# Mutating a nanobody against a DUF2849 protein

A helical tryptophan, flanked by a methionine and two isoleucines, is the most distinctive residue of this site on a DUF2849 domain-containing protein from Paracoccaceae. All structures here were predicted, and the outcomes came from scoring their interfaces, not from experiment.

Target sequence: MSRKFIPGVISANDLREGHVVYMNDAGRWVLRLSDAAYLDDPVIAEMWLSIANAQTDRVVGAYLAPATLGPNGPEPAHFREAFRASGPSIEIPGS

Starting nanobody: QVQLVETGGGLVQAGGSLRLSCATSGFTSNIRFMGWYRQAPGKERELVASISNEGYTIYADSVKGRFTISRDNAKNTISLEMNSLKPDDTAVYYCNIIKRDGGYTNNWGQGTQVTVSS

Folding the sequences together gives this model.
Amino acid sequence: MSRKFIPGVISANDLREGHVVYMNDAGRWVLRLSDAAYLDDPVIAEMWLSIANAQTDRVVGAYLAPATLGPNGPEPAHFREAFRASGPSIEIPGS
Amino acid sequence: QVQLVETGGGLVQAGGSLRLSCATSGFTSNIRFMGWYRQAPGKERELVASISNEGYTIYADSVKGRFTISRDNAKNTISLEMNSLKPDDTAVYYCNIIKRDGGYTNNWGQGTQVTVSS
């Protein structure tokens, strides 16, 4: 990690149903961004991402999604992440 | 405060085996991950193997099928069984614990040298 690290959460899509999921601090997939583990250290973020990437029978497309820490847990850092956190009912073409 | 002590390093010929152990002492609550990293001269420290509090294991691609991590919660120890060792496995091996205490923190052992001769 030679550049600026951006804190975030592990996000992916459920393999079978396709909805957005987040990894919590127990290593389980949850539906709400606010329940996700907030990862502010690159070594820890890499570890959690490695765990998520090994679960190819549960999720697809795991990545570190930029987030900031708000009073009720992680919050989206970017419009793309806010859109993902709102669920599949958001009508954005081609996303 | 947690302290980590590695044992089991040494010199072994290629194709041989070693078993590393890491004893933990002090406060061991809120552990999320326990594992092994290694660092060869001139290289960055890299993950070798890790096991989560729930027992989920992850291995670096370079060691899959050759190394096995295991954990004994009753004794607060983790072990790394290393088989079919190659000269490229030569490195200092560090025990690591990741804890959750408000945020995530890393705890490192002093390291044990593993040298694999051809």

Numbering is sequential along each chain, not by an antibody scheme. Initially, binder F33 covered target M47, W48 and I51, while binder I98 and Y104 met target I44. Binder R32 and R100 engaged D25 in a target loop. Each trial was compared with the best design so far, called the reference.

## Trial 1: E54->R

The CDR2 mutation E54->R ranked worse than the starting design. The glutamate had only grazed target A26, and the variant could not be placed reliably, so the contacts left the loss unexplained.

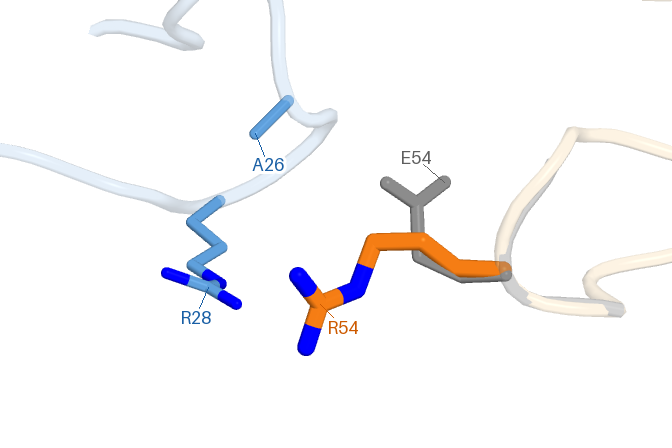
E54->R overlaid on the earlier pose, with the old side chain gray, the new one orange and target A26 and R28 blue. The close-ups each come from a single predicted structure, whose polar contacts are dashed; the discussion ignores those that don't recur across predictions.

## Trial 2: R32->E

In CDR1, R32->E was disfavored by the calculation. Arginine had hydrogen-bonded to the backbone of target D25, whereas glutamate gave no dependable complex. Its carboxylate cannot donate that bond and may have been repelled by the aspartate.

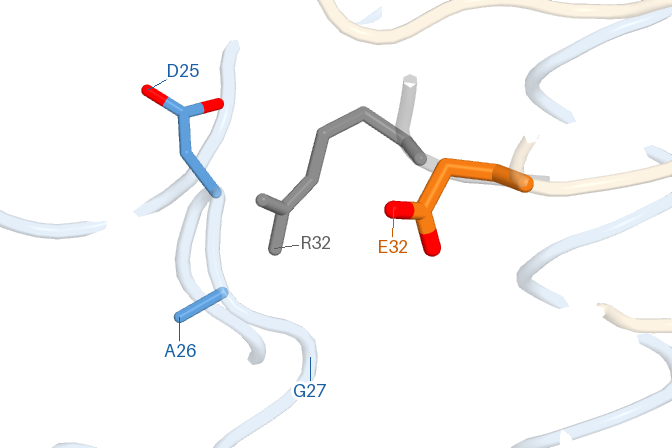
R32->E beside target D25, A26 and G27.

## Trial 3: I58->W

I58->W in CDR2 scored about level with the reference and was not kept. Isoleucine had touched target S50 and I51, while tryptophan lay against target M47. Binder I98 lost target M47, and binder Y104 lost target A37 and W48, so the larger ring apparently just traded contacts.

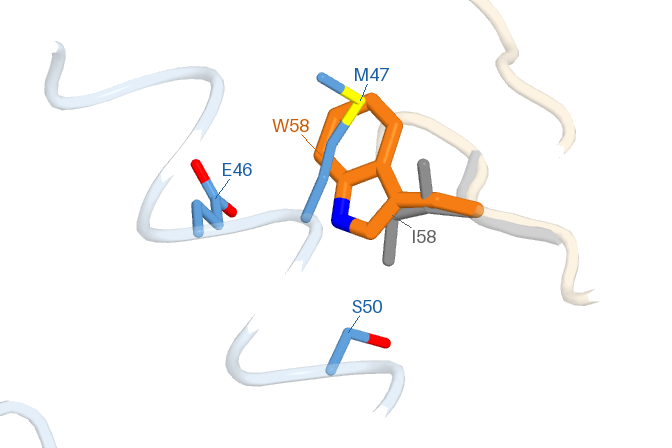
I58->W in the new pose, near target E46, M47 and S50.

## Trial 4: I58->R

I58->R came out far ahead in the prediction and became the reference. Arginine kept target S50, gave up I51 and reached N53 and A54 further along the helix, hydrogen-bonding to the backbone of target N53. Binder Y37 also gained a hydrogen bond to target E46, and binder R32 met target W48. A flexible chain with a polar tip probably suited this pose, although the gains elsewhere may have mattered too.

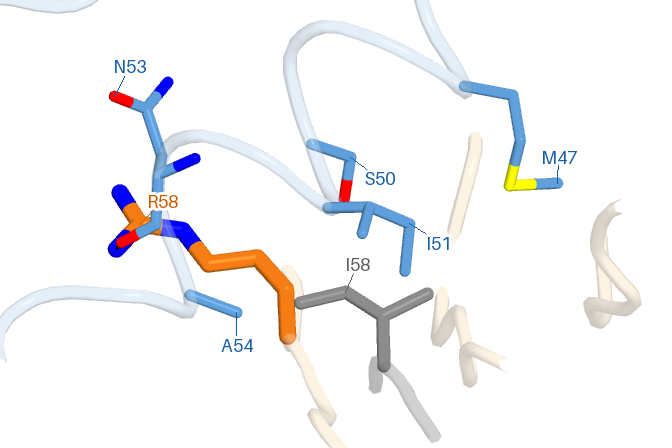
I58->R alongside target S50, I51, N53 and A54.

## Trial 5: I98->L

The CDR3 mutation I98->L scored far below the reference. Isoleucine had nestled against target I44, M47 and W48, and leucine yielded no trustworthy pose. These residues share size and hydrophobicity but branch at different carbons, which suggests that shape mattered.

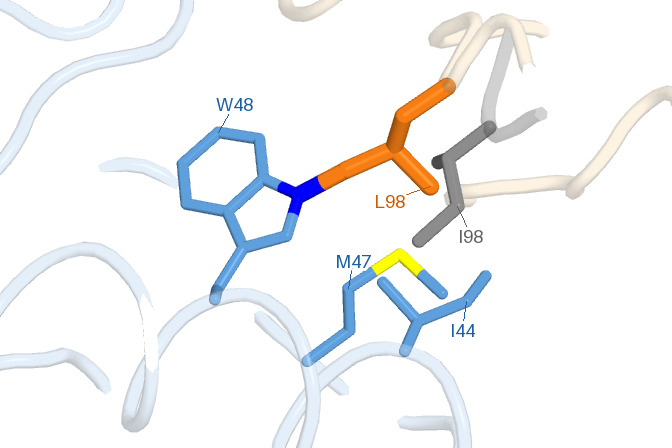
I98->L facing target I44, M47 and W48.

## Trial 6: Y56->S, R58->I and N106->Q

Together, Y56->S, R58->I and N106->Q were inferior by the score. Serine lost the tyrosine's hydrogen bonds to target D57 and R58. Isoleucine lay against target I51, A54 and Q55 without the arginine's backbone bond. Glutamine added target M47 but lacked the asparagine's hydrogen bond to target D41. The binder also shifted. Lost polar contacts may explain the decline, but no single mutation could be blamed.

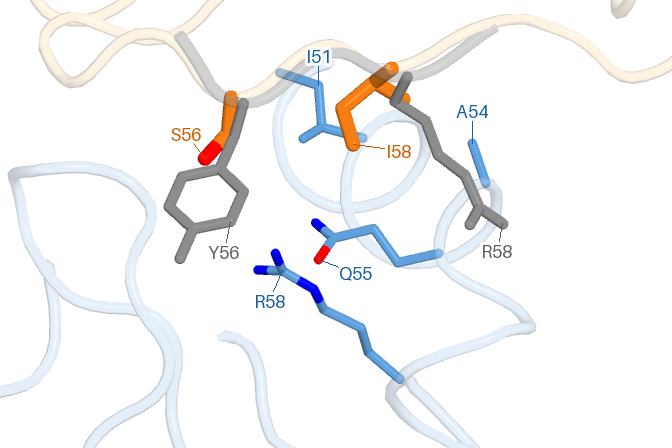
R58->I and Y56->S in the new pose, with target I51, A54, Q55 and R58.

## Trial 7: Y104->E

The calculation strongly disfavored Y104->E in CDR3. Tyrosine had spanned target A37, L39, I44 and W48 while hydrogen-bonding to target D25. No convincing complex emerged with glutamate, plausibly because it brought negative charge to a hydrophobic patch bordered by an acid.

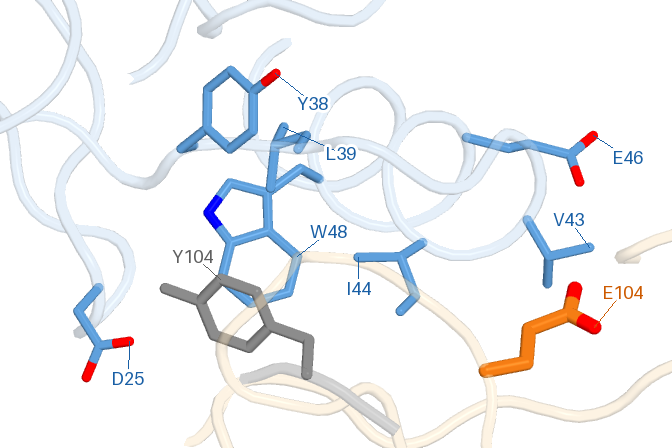
Y104->E overlaid on the earlier pose, among target D25, L39, I44 and W48.

## Trial 8: N53->K, R58->I and N106->A

The combination of N53->K, R58->I and N106->A ranked better, and all three were carried forward. Binder position 53 made no consistent contact before or after. Isoleucine settled on target I51 and Q55, giving up the arginine's backbone bond. Alanine touched target M47, where asparagine had engaged D41, V43 and I44.

The binder shifted, bringing its F33 onto target A26 and its Y37 onto target M47. Because R58->I had also appeared in the losing trial 6, the gain may have reflected the new fit as a whole.

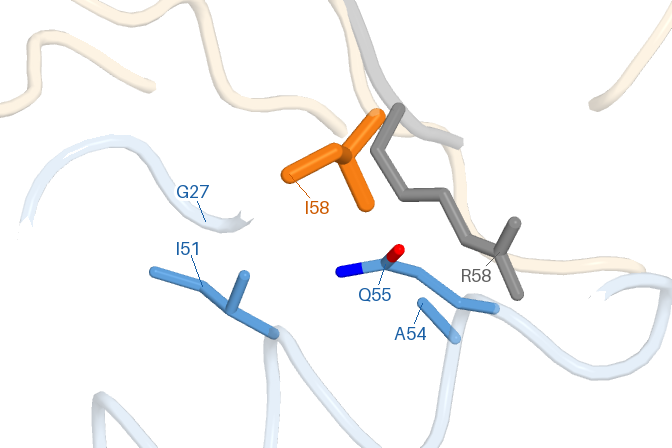
R58->I in the new pose, near target I51, A54 and Q55.

## Trial 9: I98->Y, R100->A and A106->S

With I98->Y, R100->A and A106->S, the design fell far behind in the prediction. In the reference, binder I98 and A106 had shared target M47, and binder R100 had formed a salt bridge with target D25. The variant's placement was uncertain. Crowding by tyrosine, the missing charge or serine's polarity could each have contributed.

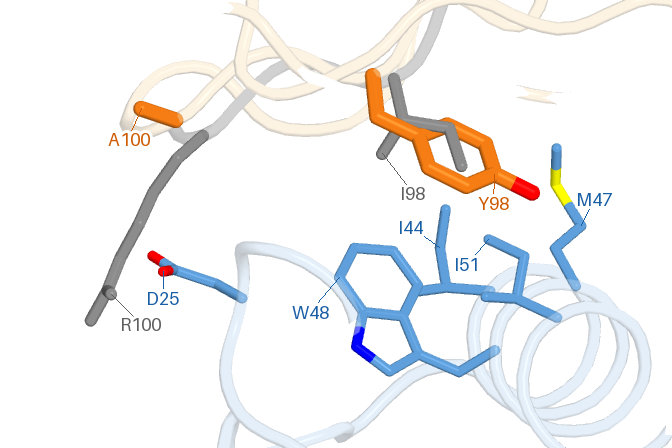
I98->Y and R100->A overlaid on the earlier pose, with target D25, M47 and W48.

## Trial 10: Y56->W, Y59->R and Y104->H

Y56->W, Y59->R and Y104->H jointly ranked far worse. Tryptophan stayed on target G27 and R28 but lost the hydrogen bonds to target Q55 and R58. Binder position 59 only brushed target A54 in either form. Histidine kept the bond to target D25 but no longer reached target A37 or L39. Reduced coverage there was one possible cause.

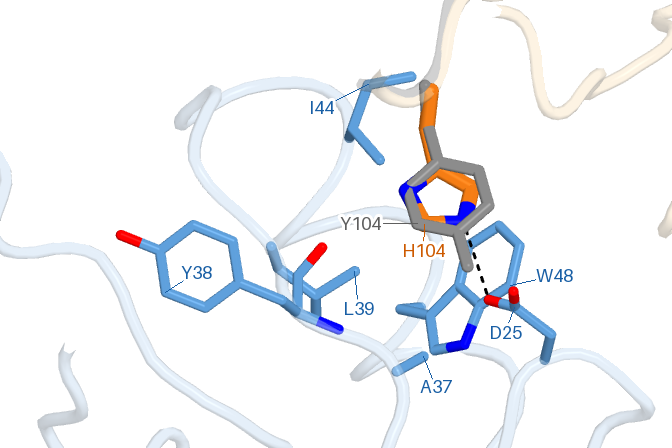
Y104->H among target D25, A37, L39, I44 and W48.

## Trial 11: F33->S

F33->S in CDR1 was far inferior by the score. Phenylalanine had bridged the target's D25, A26 and G27 to its helical W48 and I51. With serine, the binder adopted a different pose in which this residue merely skimmed target L69. The ring therefore seemed to anchor the arrangement.

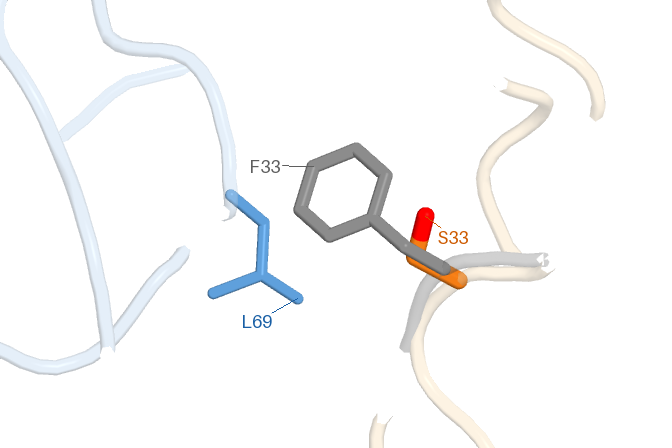
F33->S in the new pose, near target L69.

## Trial 12: N96->M, Y104->N and A106->I

Combining N96->M, Y104->N and A106->I put the score far below the reference. Methionine made fuller contact with target M47, and isoleucine met target V43 and I44 instead of M47. Asparagine retained only target I44 from the tyrosine's broad footprint. The pose moved, and binder R32 lost its salt bridge to target D25. Added helix packing apparently did not offset these losses.

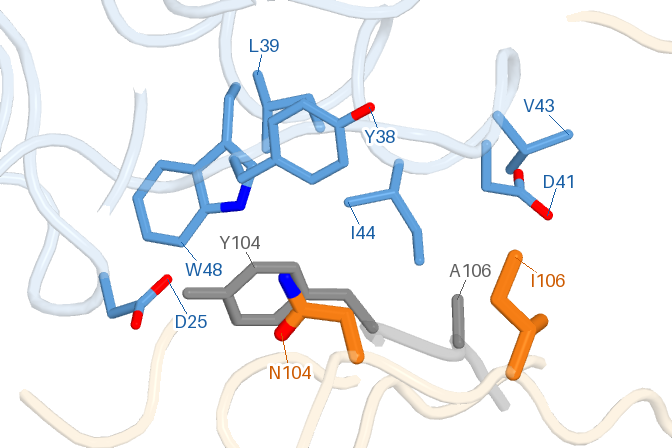
Y104->N and A106->I with target D25, V43, I44 and W48.

## Trial 13: S50->Y, I58->L and Y104->Q

The set S50->Y, I58->L and Y104->Q was heavily disfavored by the calculation. Binder S50 had scarcely reached target I51, against which binder I58 had rested. With no reliable model of the variant, the cause stayed open, although losing the ring of binder Y104 echoed trial 7.

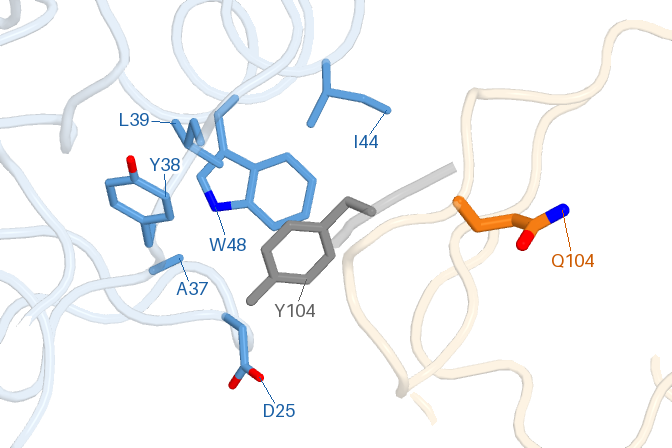
Y104->Q overlaid on the earlier pose, among target D25, L39, I44 and W48.

## Trial 14: Y56->S

Alone, Y56->S ranked about even, and the reference kept its tyrosine. Serine gave up packing against target G27, R28 and R58 and hydrogen bonds to target Q55 and R58. A new salt bridge from binder E54 to target R28 may have compensated. A residue rich in contacts can thus be replaceable.

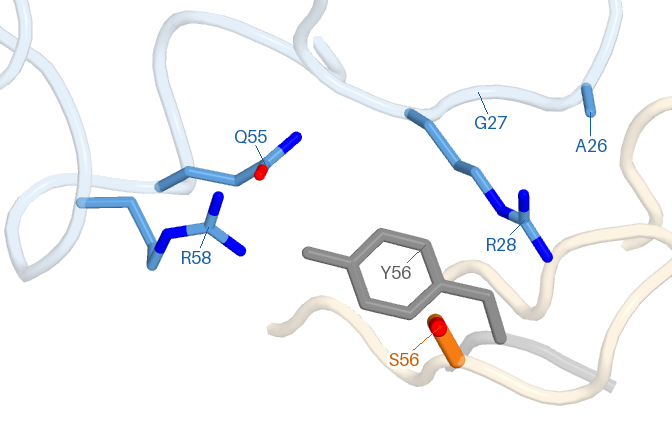
Y56->S near target G27, R28, Q55 and R58.

## Trial 15: T28->I, K99->P and A106->Q

A variant carrying T28->I, K99->P and A106->Q came out far behind in the prediction. Of the replaced residues, only A106 had consistently touched the target, at M47, and no credible pose emerged afterward. Proline might have distorted CDR3, or glutamine might have fitted poorly, but the contacts could not settle this.

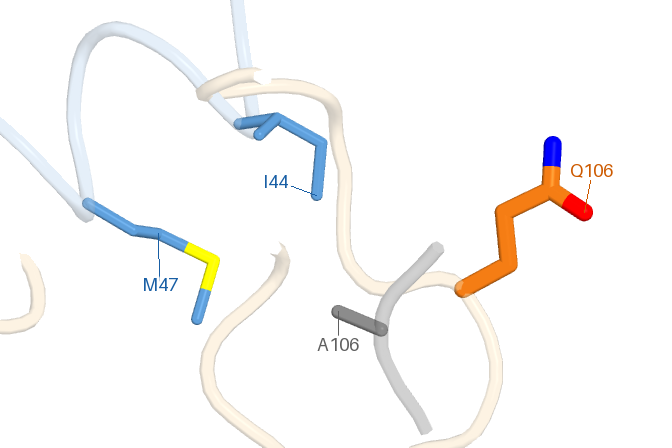
A106->Q overlaid on the earlier pose, beside target I44 and M47.

## Trial 16: R32->N

R32->N scored above the reference and was kept. Arginine had formed a salt bridge with target D25, whereas asparagine hydrogen-bonded to both its backbone and its side chain. Binder K53 gained a salt bridge to that aspartate, and binder S52 bonded to the backbone of target A26. Meanwhile, binder R100 and Y104 lost their polar links to target D25. The shorter amide probably let CDR2 engage the target loop more closely.

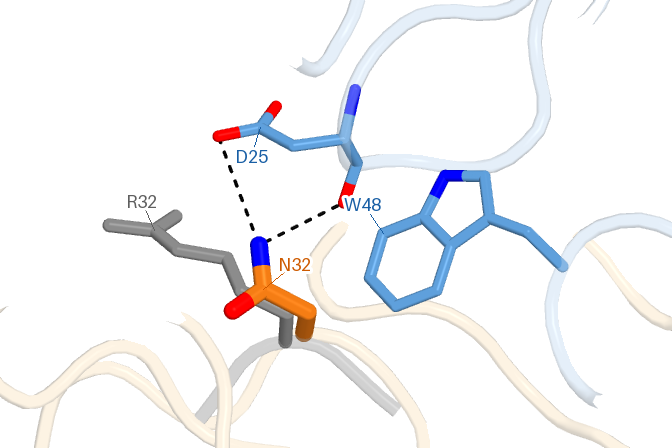
R32->N with target D25 and W48.

## The resulting design: R32->N, N53->K and N106->A

The design from trial 16 was the best overall, ranking far better than the start with a confidently predicted interface. It carried R32->N, N53->K and N106->A, with binder position 58 back at isoleucine.

Final nanobody: QVQLVETGGGLVQAGGSLRLSCATSGFTSNINFMGWYRQAPGKERELVASISKEGYTIYADSVKGRFTISRDNAKNTISLEMNSLKPDDTAVYYCNIIKRDGGYTANWGQGTQVTVSS

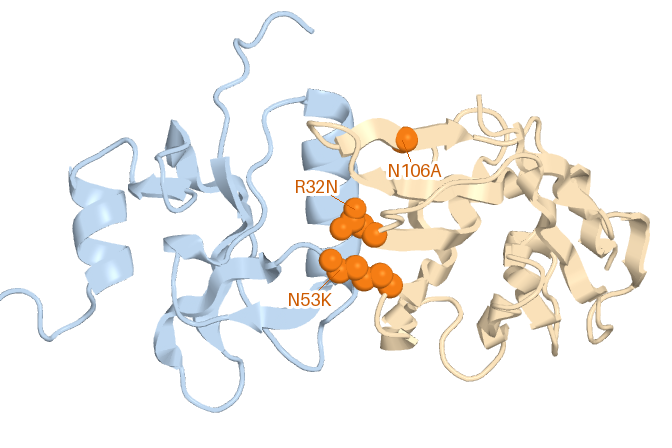
The final complex, with the target pale blue, the binder pale orange and side chains that differ from the start as orange spheres.

## What this target wants from a binder

The predictions favored three hydrophobic binder residues around target W48: aromatic F33 between loop and helix, beta-branched I98 against target M47, and Y104 reaching target A37, L39 and I44. A single mutation at each was enough to lower the ranking sharply.

Around target D25 and A26, they favored hydrogen-bond donors and a nearby positive charge, supplied by binder N32, S52 and K53. Binder A106 sat against target M47, although it and K53 were only introduced as part of a group. Binder position 58 accommodated arginine or isoleucine, depending on context, and position 56 tolerated serine.

For predicted binding, the changes to avoid were glutamate at binder positions 32 or 104, arginine at 54, smaller side chains at 33 or 104, and even the conservative swap to leucine at 98.